# Editing a minibinder against a glycine cleavage system H protein

The target is probable glycine cleavage system H protein 2 from Sulfurisphaera tokodaii.

Target sequence: MANVSNCEIPENLLYFIEGKNTVWAKQEAPDVIVVGITDIAQTMAGKVVKVRLKKKGTKVERGKPVATMESGKWAGPVPAPASGEIIDVNPDVEKNPVLVNQDPYGKGWLVKMKVNNPEELKQLVTGSAAVSKLTELINSEKLQCKRL

Starting binder sequence: MEKYYILLSKDENGYYYLYLISSDKKKIIKGKVKSKEDLKELFEMLKETKNLSEETIKNFEYQLEML

Structure prediction before any mutation:
Amino acid sequence: MANVSNCEIPENLLYFIEGKNTVWAKQEAPDVIVVGITDIAQTMAGKVVKVRLKKKGTKVERGKPVATMESGKWAGPVPAPASGEIIDVNPDVEKNPVLVNQDPYGKGWLVKMKVNNPEELKQLVTGSAAVSKLTELINSEKLQCKRL
Amino acid sequence: MEKYYILLSKDENGYYYLYLISSDKKKIIKGKVKSKEDLKELFEMLKETKNLSEETIKNFEYQLEML
């Protein structure tokens, strides 16, 4: 577990990074991932007041939304890190959106996906490369992470 | 009921922006998306969490068409 400016960056996750929009994927099987937002993203968003998840069975292309979130200052999509089908959703996070802020890598998970082509996951960033890229974002934003 | 003004725009990189601004301008919610379809989805969620007037909804639809 890397920690930069109080921002936790698990080195064993895959990361989809589009500017400030940072999404983690945890591989549970060759073609199954769990998806959520990073400690960096939840800090930048502020307190999340609404999460709207795509429904189980929805087919989503890489970069298209698996969820939409609203905080007091921001609203936006959570992009799919790979193309696939949503096979499970987290009902707790819709009932209690602040879980995204409190436990972004655990109870704040959003959806599980069955990916169409597991080779697509190799386009994601992981390990020391992910820590380096996310550190650049932390530094450019002068970010100090905080959990609610 | 708090009234909101909405502003939509598109930048030179193809990103779409949504600003939802309270009438006193003290509350601003900013959204950034990559397509008009995503912009519509974002607005649908905001309609659920904000009590938006018919005028604001029609203004969104008008501005979206003009993008």

All structures and effects here are computational: each outcome rests on a prediction of the complex, not on an assay.

Step 1. Ile29Lys is predicted to render the binder far less sticky toward the target than the starting design. Ile29, in the binder's third strand, packs against target Lys73, Trp74 and Ala75. With lysine there, the complex can no longer be modelled with confidence. The likely reason is that a branched hydrocarbon suits this patch, whereas lysine brings a positive charge close to a tryptophan and another lysine. The starting design remains the current lead.

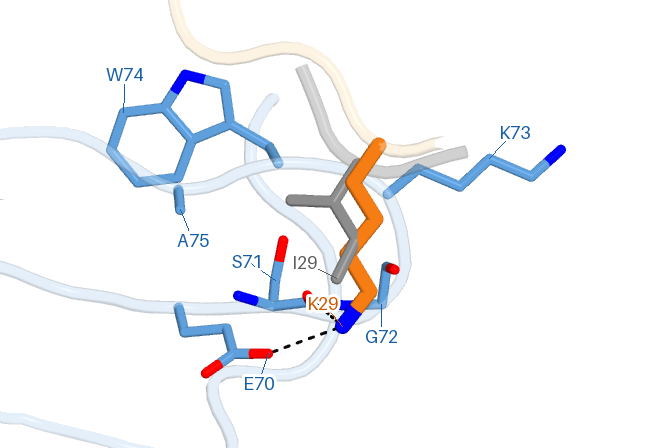
Ile29Lys beside target Lys73, Trp74 and Ala75, with the old side chain in gray, the new one in orange and target residues in blue. Dashes in these pictures mark polar contacts in a single prediction; the discussion ignores those that don't recur across predictions.

Step 2. Introduced into the current lead, Asp38Glu produces a large gain in predicted binding. Position 38 lies in the binder's first helix, and both the old and new side chains rest against target Pro65, so the contacts alone do not explain the gain. Glutamate keeps the charge and adds one methylene, which may fit the proline ring better, and it is generally more comfortable in a helix than aspartate. This variant becomes the current lead.

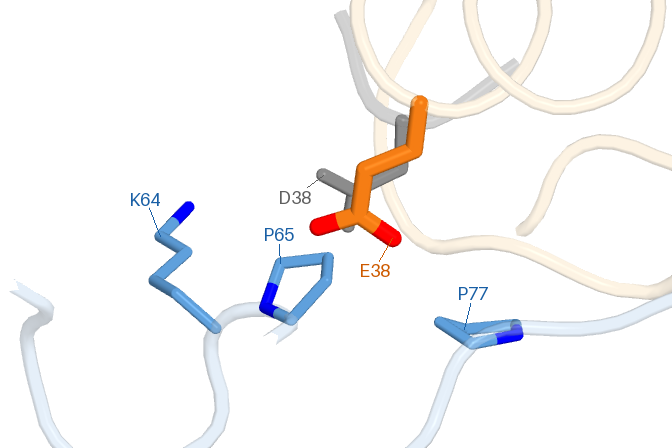
Asp38Glu with target Lys64, Pro65 and Pro77.

Step 3. With Lys34Arg and Glu48Val, the variant's computed binding trails that of the current lead by a wide margin. From a binder loop, Lys34 forms a salt bridge with target Glu18 and a hydrogen bond to the backbone of target Gly63. Arginine keeps the charge but finds no lasting partner. In the first helix, Glu48 pairs with target Lys50 and Arg52, whereas valine only grazes Arg52. Binder Ile29 also slips off target Ala75. Two sets of charge pairs disappear together, so the cost cannot be assigned to either edit, and neither is kept.

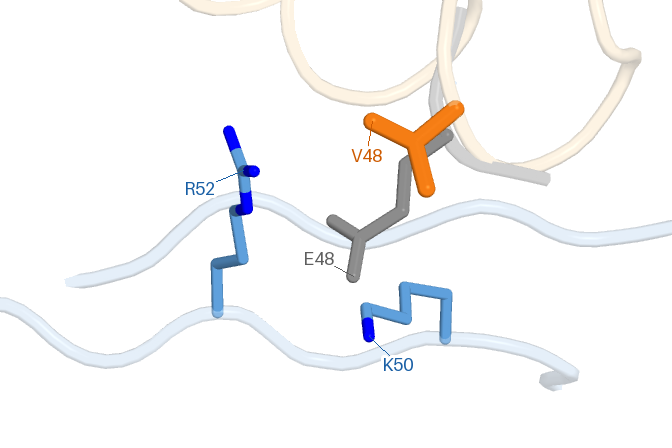
Glu48Val with target Lys50 and Arg52.

Step 4. With Lys34Asp and Glu41Lys in place, binding is expected to be much weaker than for the current lead. No reliable arrangement of the two proteins emerges. Both edits reverse a charge in a salt bridge: binder Lys34 pairs with target Glu18, and Glu41, in the first helix, pairs with target Lys54. In the lead's geometry, each new residue would face a like charge. Repulsion is a plausible cause, though it could arise at either site or both. The edits are dropped.

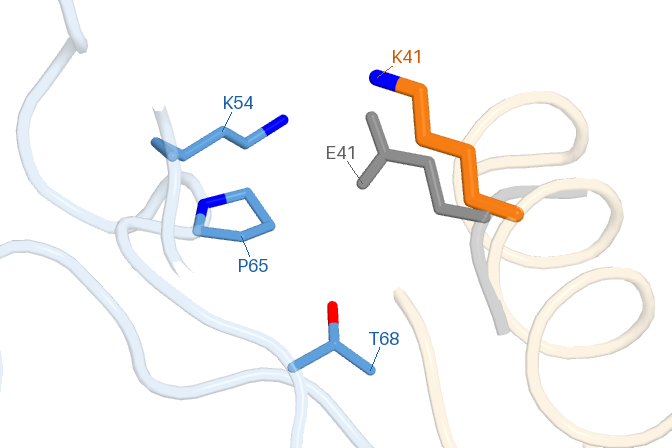
Glu41Lys with target Lys54, Pro65 and Thr68.

Step 5. If the binder receives Lys30Trp and Lys32Trp, it is predicted to bind much less strongly. Both positions are in the third strand. Residue 30 forms backbone hydrogen bonds with target Lys73 and Ala75, and these survive the edit. Lys32 only brushes target Ala75 and Pro77, and Trp32 adds equally faint contact with Glu18 and Asn21. Meanwhile, binder Ile29 loses target Ala75 and binder Met45 loses target Arg52. The bulky rings may disturb the fit while gaining little packing of their own. The current lead stays.

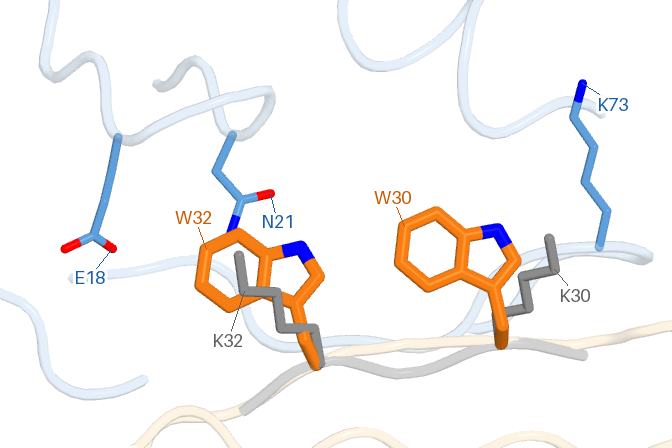
Lys30Trp and Lys32Trp with target Glu18, Asn21 and Lys73.

Step 6. Met45Val leaves the modelled binder about as sticky toward the target as the current lead. From the first helix, Met45 spreads across target Lys50, Arg52, Thr68, Met69 and Glu70. The shorter valine keeps the first three and gives up the last two. Binder Glu48 gains packing against target Lys50, while binder Ile29 loses target Ala75. A smaller nonpolar residue appears to be enough here, and the Ile29 contact with Ala75 can evidently go without a clear penalty. With no gain from the edit, Met45 is retained.

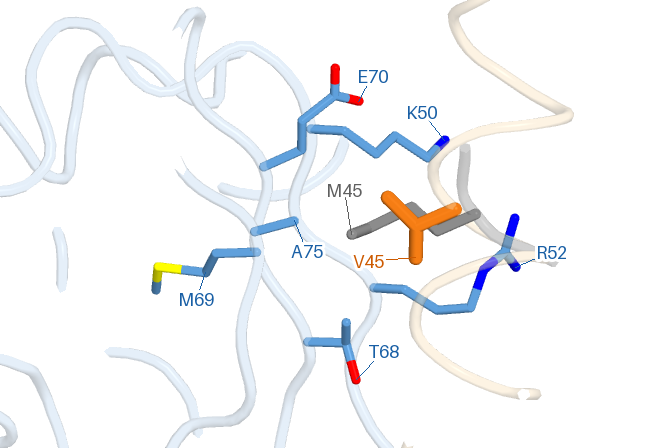
Met45Val with target Lys50, Arg52, Thr68, Met69 and Glu70.

Step 7. Added to the current lead, Leu42Ala and Glu48Arg produce a large loss in predicted binding. The variant's position on the target becomes uncertain. In the lead, Leu42 of the first helix packs against target Ala75 and Gly76, and alanine may be too short to cover them. Arginine at binder position 48 would put a positive charge where glutamate pairs with target Lys50 and Arg52. Either change could be responsible, and both are discarded.

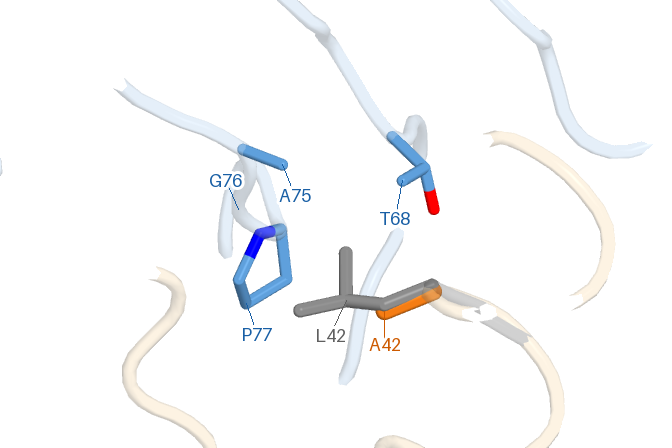
Leu42Ala, laid onto the earlier design's pose, with target Thr68, Ala75, Gly76 and Pro77.

Step 8. With the binder edits Glu38Asp and Lys50Arg, computed binding falls far short of the current lead's. The local contacts look unchanged: Asp38 still touches target Pro65, and the arginine in the first helix keeps the salt bridge that binder Lys50 makes with target Glu70. Only the packing of binder Ile29 on target Ala75 is lost. Glu38Asp undoes the large gain of step 2, which could account for the result, so little can be concluded about the arginine. The lead keeps Glu38 and Lys50.

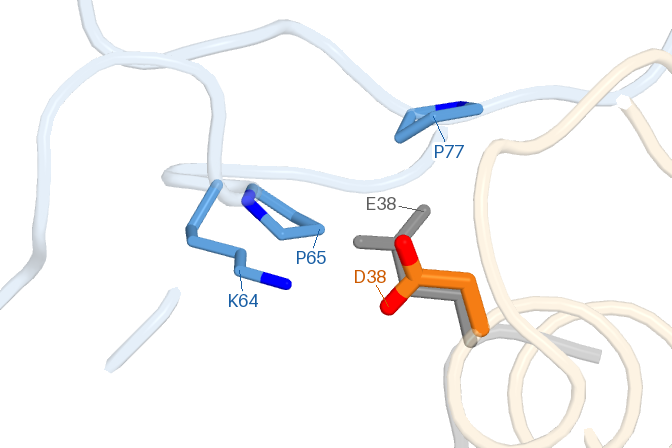
Glu38Asp with target Lys64, Pro65 and Pro77.

Step 9. With Leu42Met in place, predicted binding is weaker than for the current lead. Leucine covers both target Ala75 and Gly76, but methionine holds only Ala75, and binder Ile29 loses its own contact with that alanine. Both side chains are nonpolar, so shape probably matters here: a compact, branched group may sit better against these small target residues than a long, flexible one. The edit is not kept.

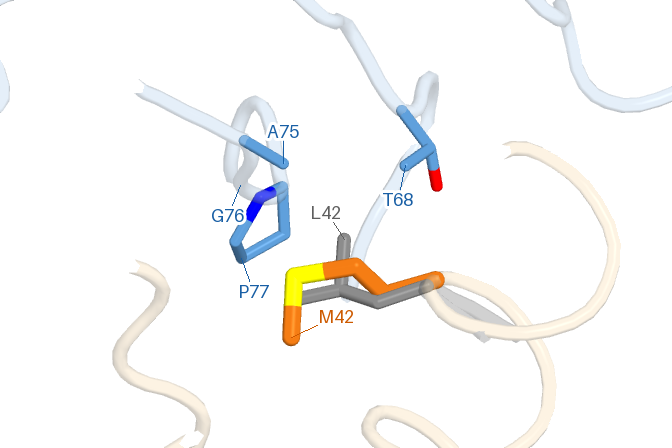
Leu42Met with target Thr68, Ala75, Gly76 and Pro77.

Step 10. If the binder is given Val33Ile and Leu42Phe, it is expected to bind far less strongly. The prediction yields no trustworthy complex. In the lead, Val33 of the third strand packs on target Pro77, next to the Ala75 and Gly76 that binder Leu42 covers. Both edits add bulk over this short stretch of target strand, so crowding is a reasonable guess, although their effects cannot be separated. The current lead is unchanged.

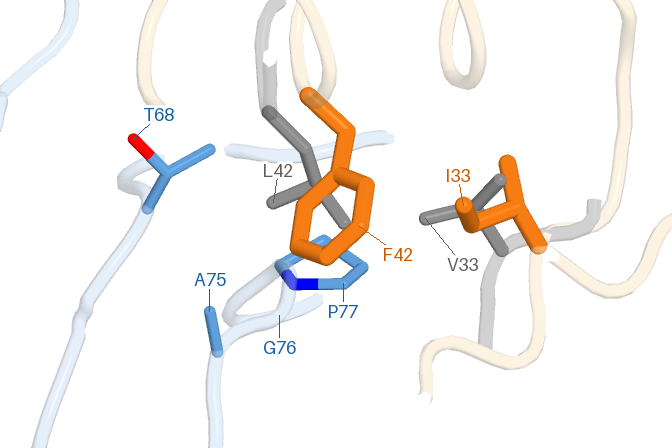
Val33Ile and Leu42Phe with target Thr68, Ala75, Gly76 and Pro77.

Step 11. Together, Lys30Trp and Met45Glu make the binder much less sticky toward the target, according to the prediction. The variant has no dependable docked structure from which to read contacts. Binder residue 30 bonds to target Lys73 and Ala75 through its backbone, an interaction that tolerates tryptophan in step 5. Glu45 would replace broad nonpolar packing with a charge near target Glu70. That makes it a natural suspect, but Trp30 also belongs to a much weaker variant in step 5 and cannot be cleared. Neither edit is carried forward.

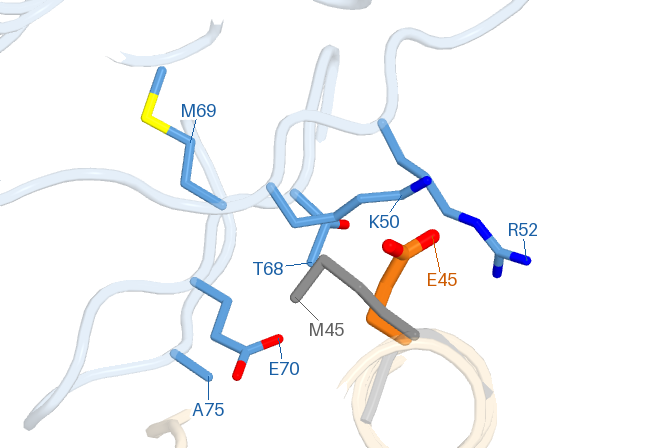
Met45Glu, laid onto the earlier design's pose, with target Lys50, Arg52, Thr68, Met69 and Glu70.

Step 12. Introduced alone into the current lead, Lys34Val brings a large drop in modelled binding. Valine can make neither the salt bridge to target Glu18 nor the hydrogen bond to the Gly63 backbone, and it keeps no stable contact with the target. Binder Ile29 also loses target Lys73. This step isolates position 34 and suggests that lysine's long reach and charged tip anchor the loop. It agrees with steps 3 and 4, where arginine and aspartate appear in much weaker variants. Lys34 stays.

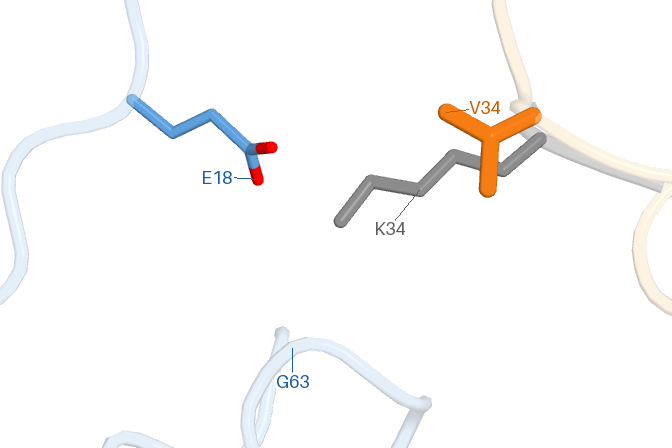
Lys34Val with target Glu18 and Gly63.

Step 13. The Met45Asp variant lags far behind the current lead in predicted binding. Aspartate gains a salt bridge with target Arg52 and a hydrogen bond with Thr68, but gives up methionine's packing on Lys50, Thr68, Met69 and Glu70. Binder Leu46 picks up target Ala75, while binder Thr49 loses target Lys50 and the salt bridge between binder Lys50 and target Glu70 breaks. Since valine is tolerated here, the position seems to need nonpolar cover, for which new polar bonds are a poor substitute. The edit is set aside.

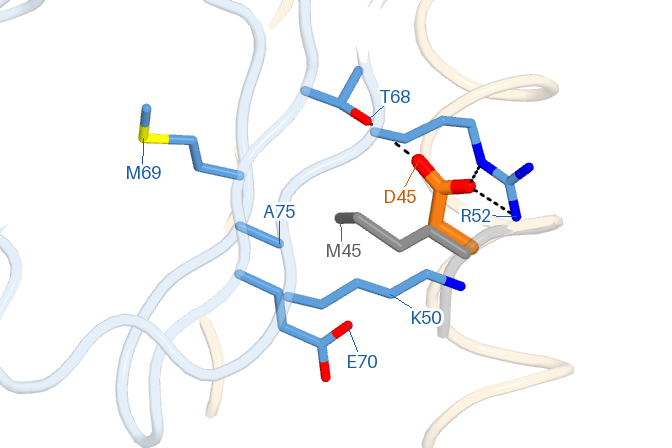
Met45Asp with target Lys50, Arg52, Thr68, Met69 and Glu70.

Step 14. With Glu38Pro in place, computed binding is far weaker than for the current lead. Glutamate packs against target Pro65, whereas the proline variant cannot be placed on the target with any certainty. Proline lacks glutamate's reach and charge, and its ring constrains the backbone, which may reshape this part of the first helix. Together with the aspartate comparison, this suggests that position 38 benefits from a longer, flexible side chain. Glu38 remains.

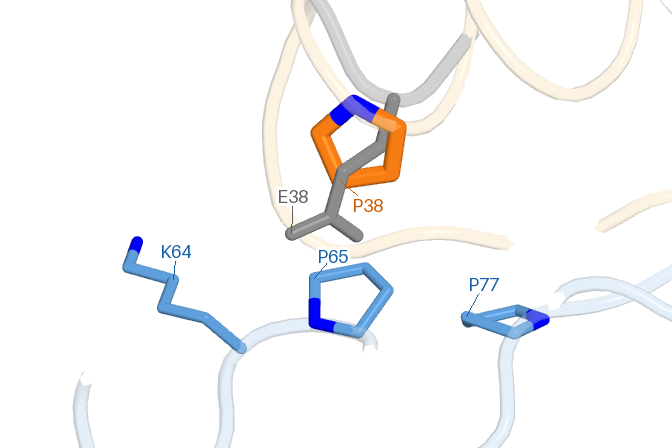
Glu38Pro with target Lys64, Pro65 and Pro77.

Step 15. If the binder is edited by Leu42Val and Lys50Asn, it is predicted to bind more strongly than the current lead. Valine preserves the packing on both target Ala75 and Gly76, in keeping with a preference for compact, branched side chains. Asn50 replaces the salt bridge to target Glu70 with a hydrogen bond. Binder Leu46 gains contact with target Ala75, and binder Thr49 loses target Lys50. The smaller residues may let the helix settle differently, but neither edit is tested alone, so the credit belongs to the pair. Both join Glu38 in the new current lead.

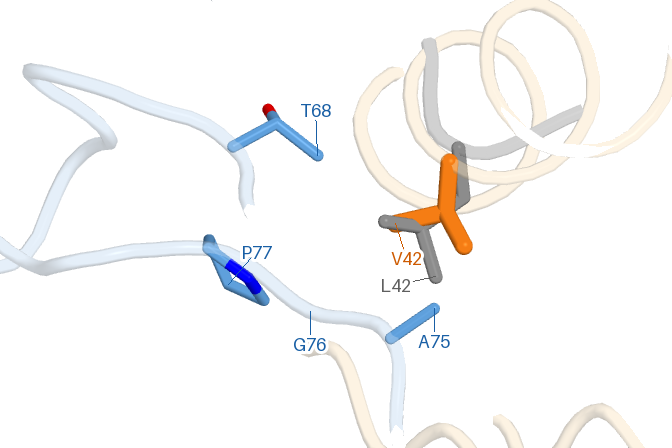
Leu42Val with target Thr68, Ala75, Gly76 and Pro77.

Step 16. In the model, Ile6Val and Glu44Asp make the binder no more or less sticky toward the target. Position 6, in the binder's first strand, has no persistent target contact with either residue. Position 44, in the first helix, only skims target Arg52 as either glutamate or aspartate. Conservative edits away from the main contacts would be expected to matter little. They are not adopted.

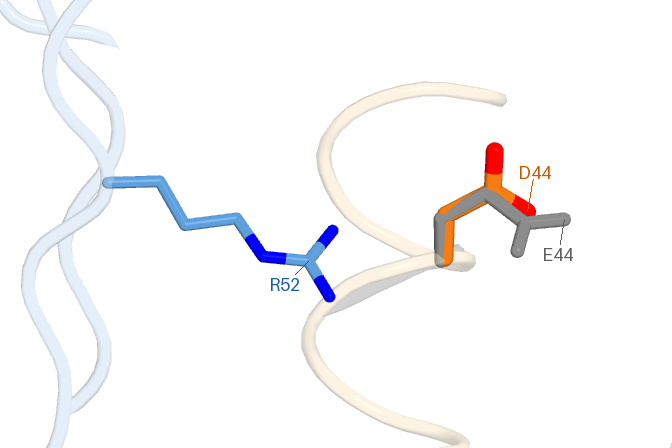
Glu44Asp with target Arg52.

The best design overall is the lead from step 15, carrying Asp38Glu, Leu42Val and Lys50Asn. Its interface is modelled with confidence, and its predicted binding is far stronger than that of the starting design.

Final binder sequence: MEKYYILLSKDENGYYYLYLISSDKKKIIKGKVKSKEELKEVFEMLKETNNLSEETIKNFEYQLEML

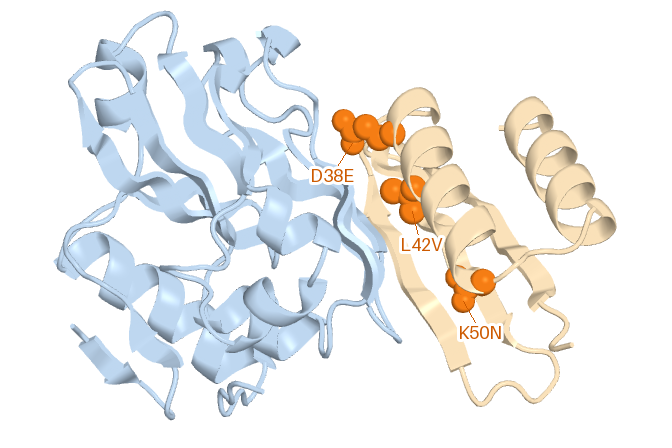
The whole final complex, with the target in pale blue, the binder in pale orange and the side chains that differ from the start as orange spheres.

For this target, the predictions favor a binder that combines a backbone-paired strand with a closely fitting helix. In the strand, nonpolar Ile29 covers target Gly72 through Ala75, residue 30 bonds through its backbone to Lys73 and Ala75, and Val33 rests on Pro77. In the helix, the predictions favor glutamate at 38 against target Pro65, a compact branched residue at 42 over Ala75 and Gly76, and nonpolar methionine or valine at 45.

Polar contacts surround this packing. Binder Lys34 reaches target Glu18 and Gly63, and is the best supported because it is tested alone. Binder Glu41 pairs with target Lys54 and Glu48 with Arg52, while binder Leu46, Thr49 and Asn50 gather around target Glu70, where a neutral hydrogen bond from position 50 appears sufficient.

Single edits argue against lysine at 29, valine at 34, aspartate or proline at 38, methionine at 42 and aspartate at 45. Paired edits suggest, less firmly, avoiding reversed charges at 34, 41 and 48 and large aromatic rings at 30, 32 and 42.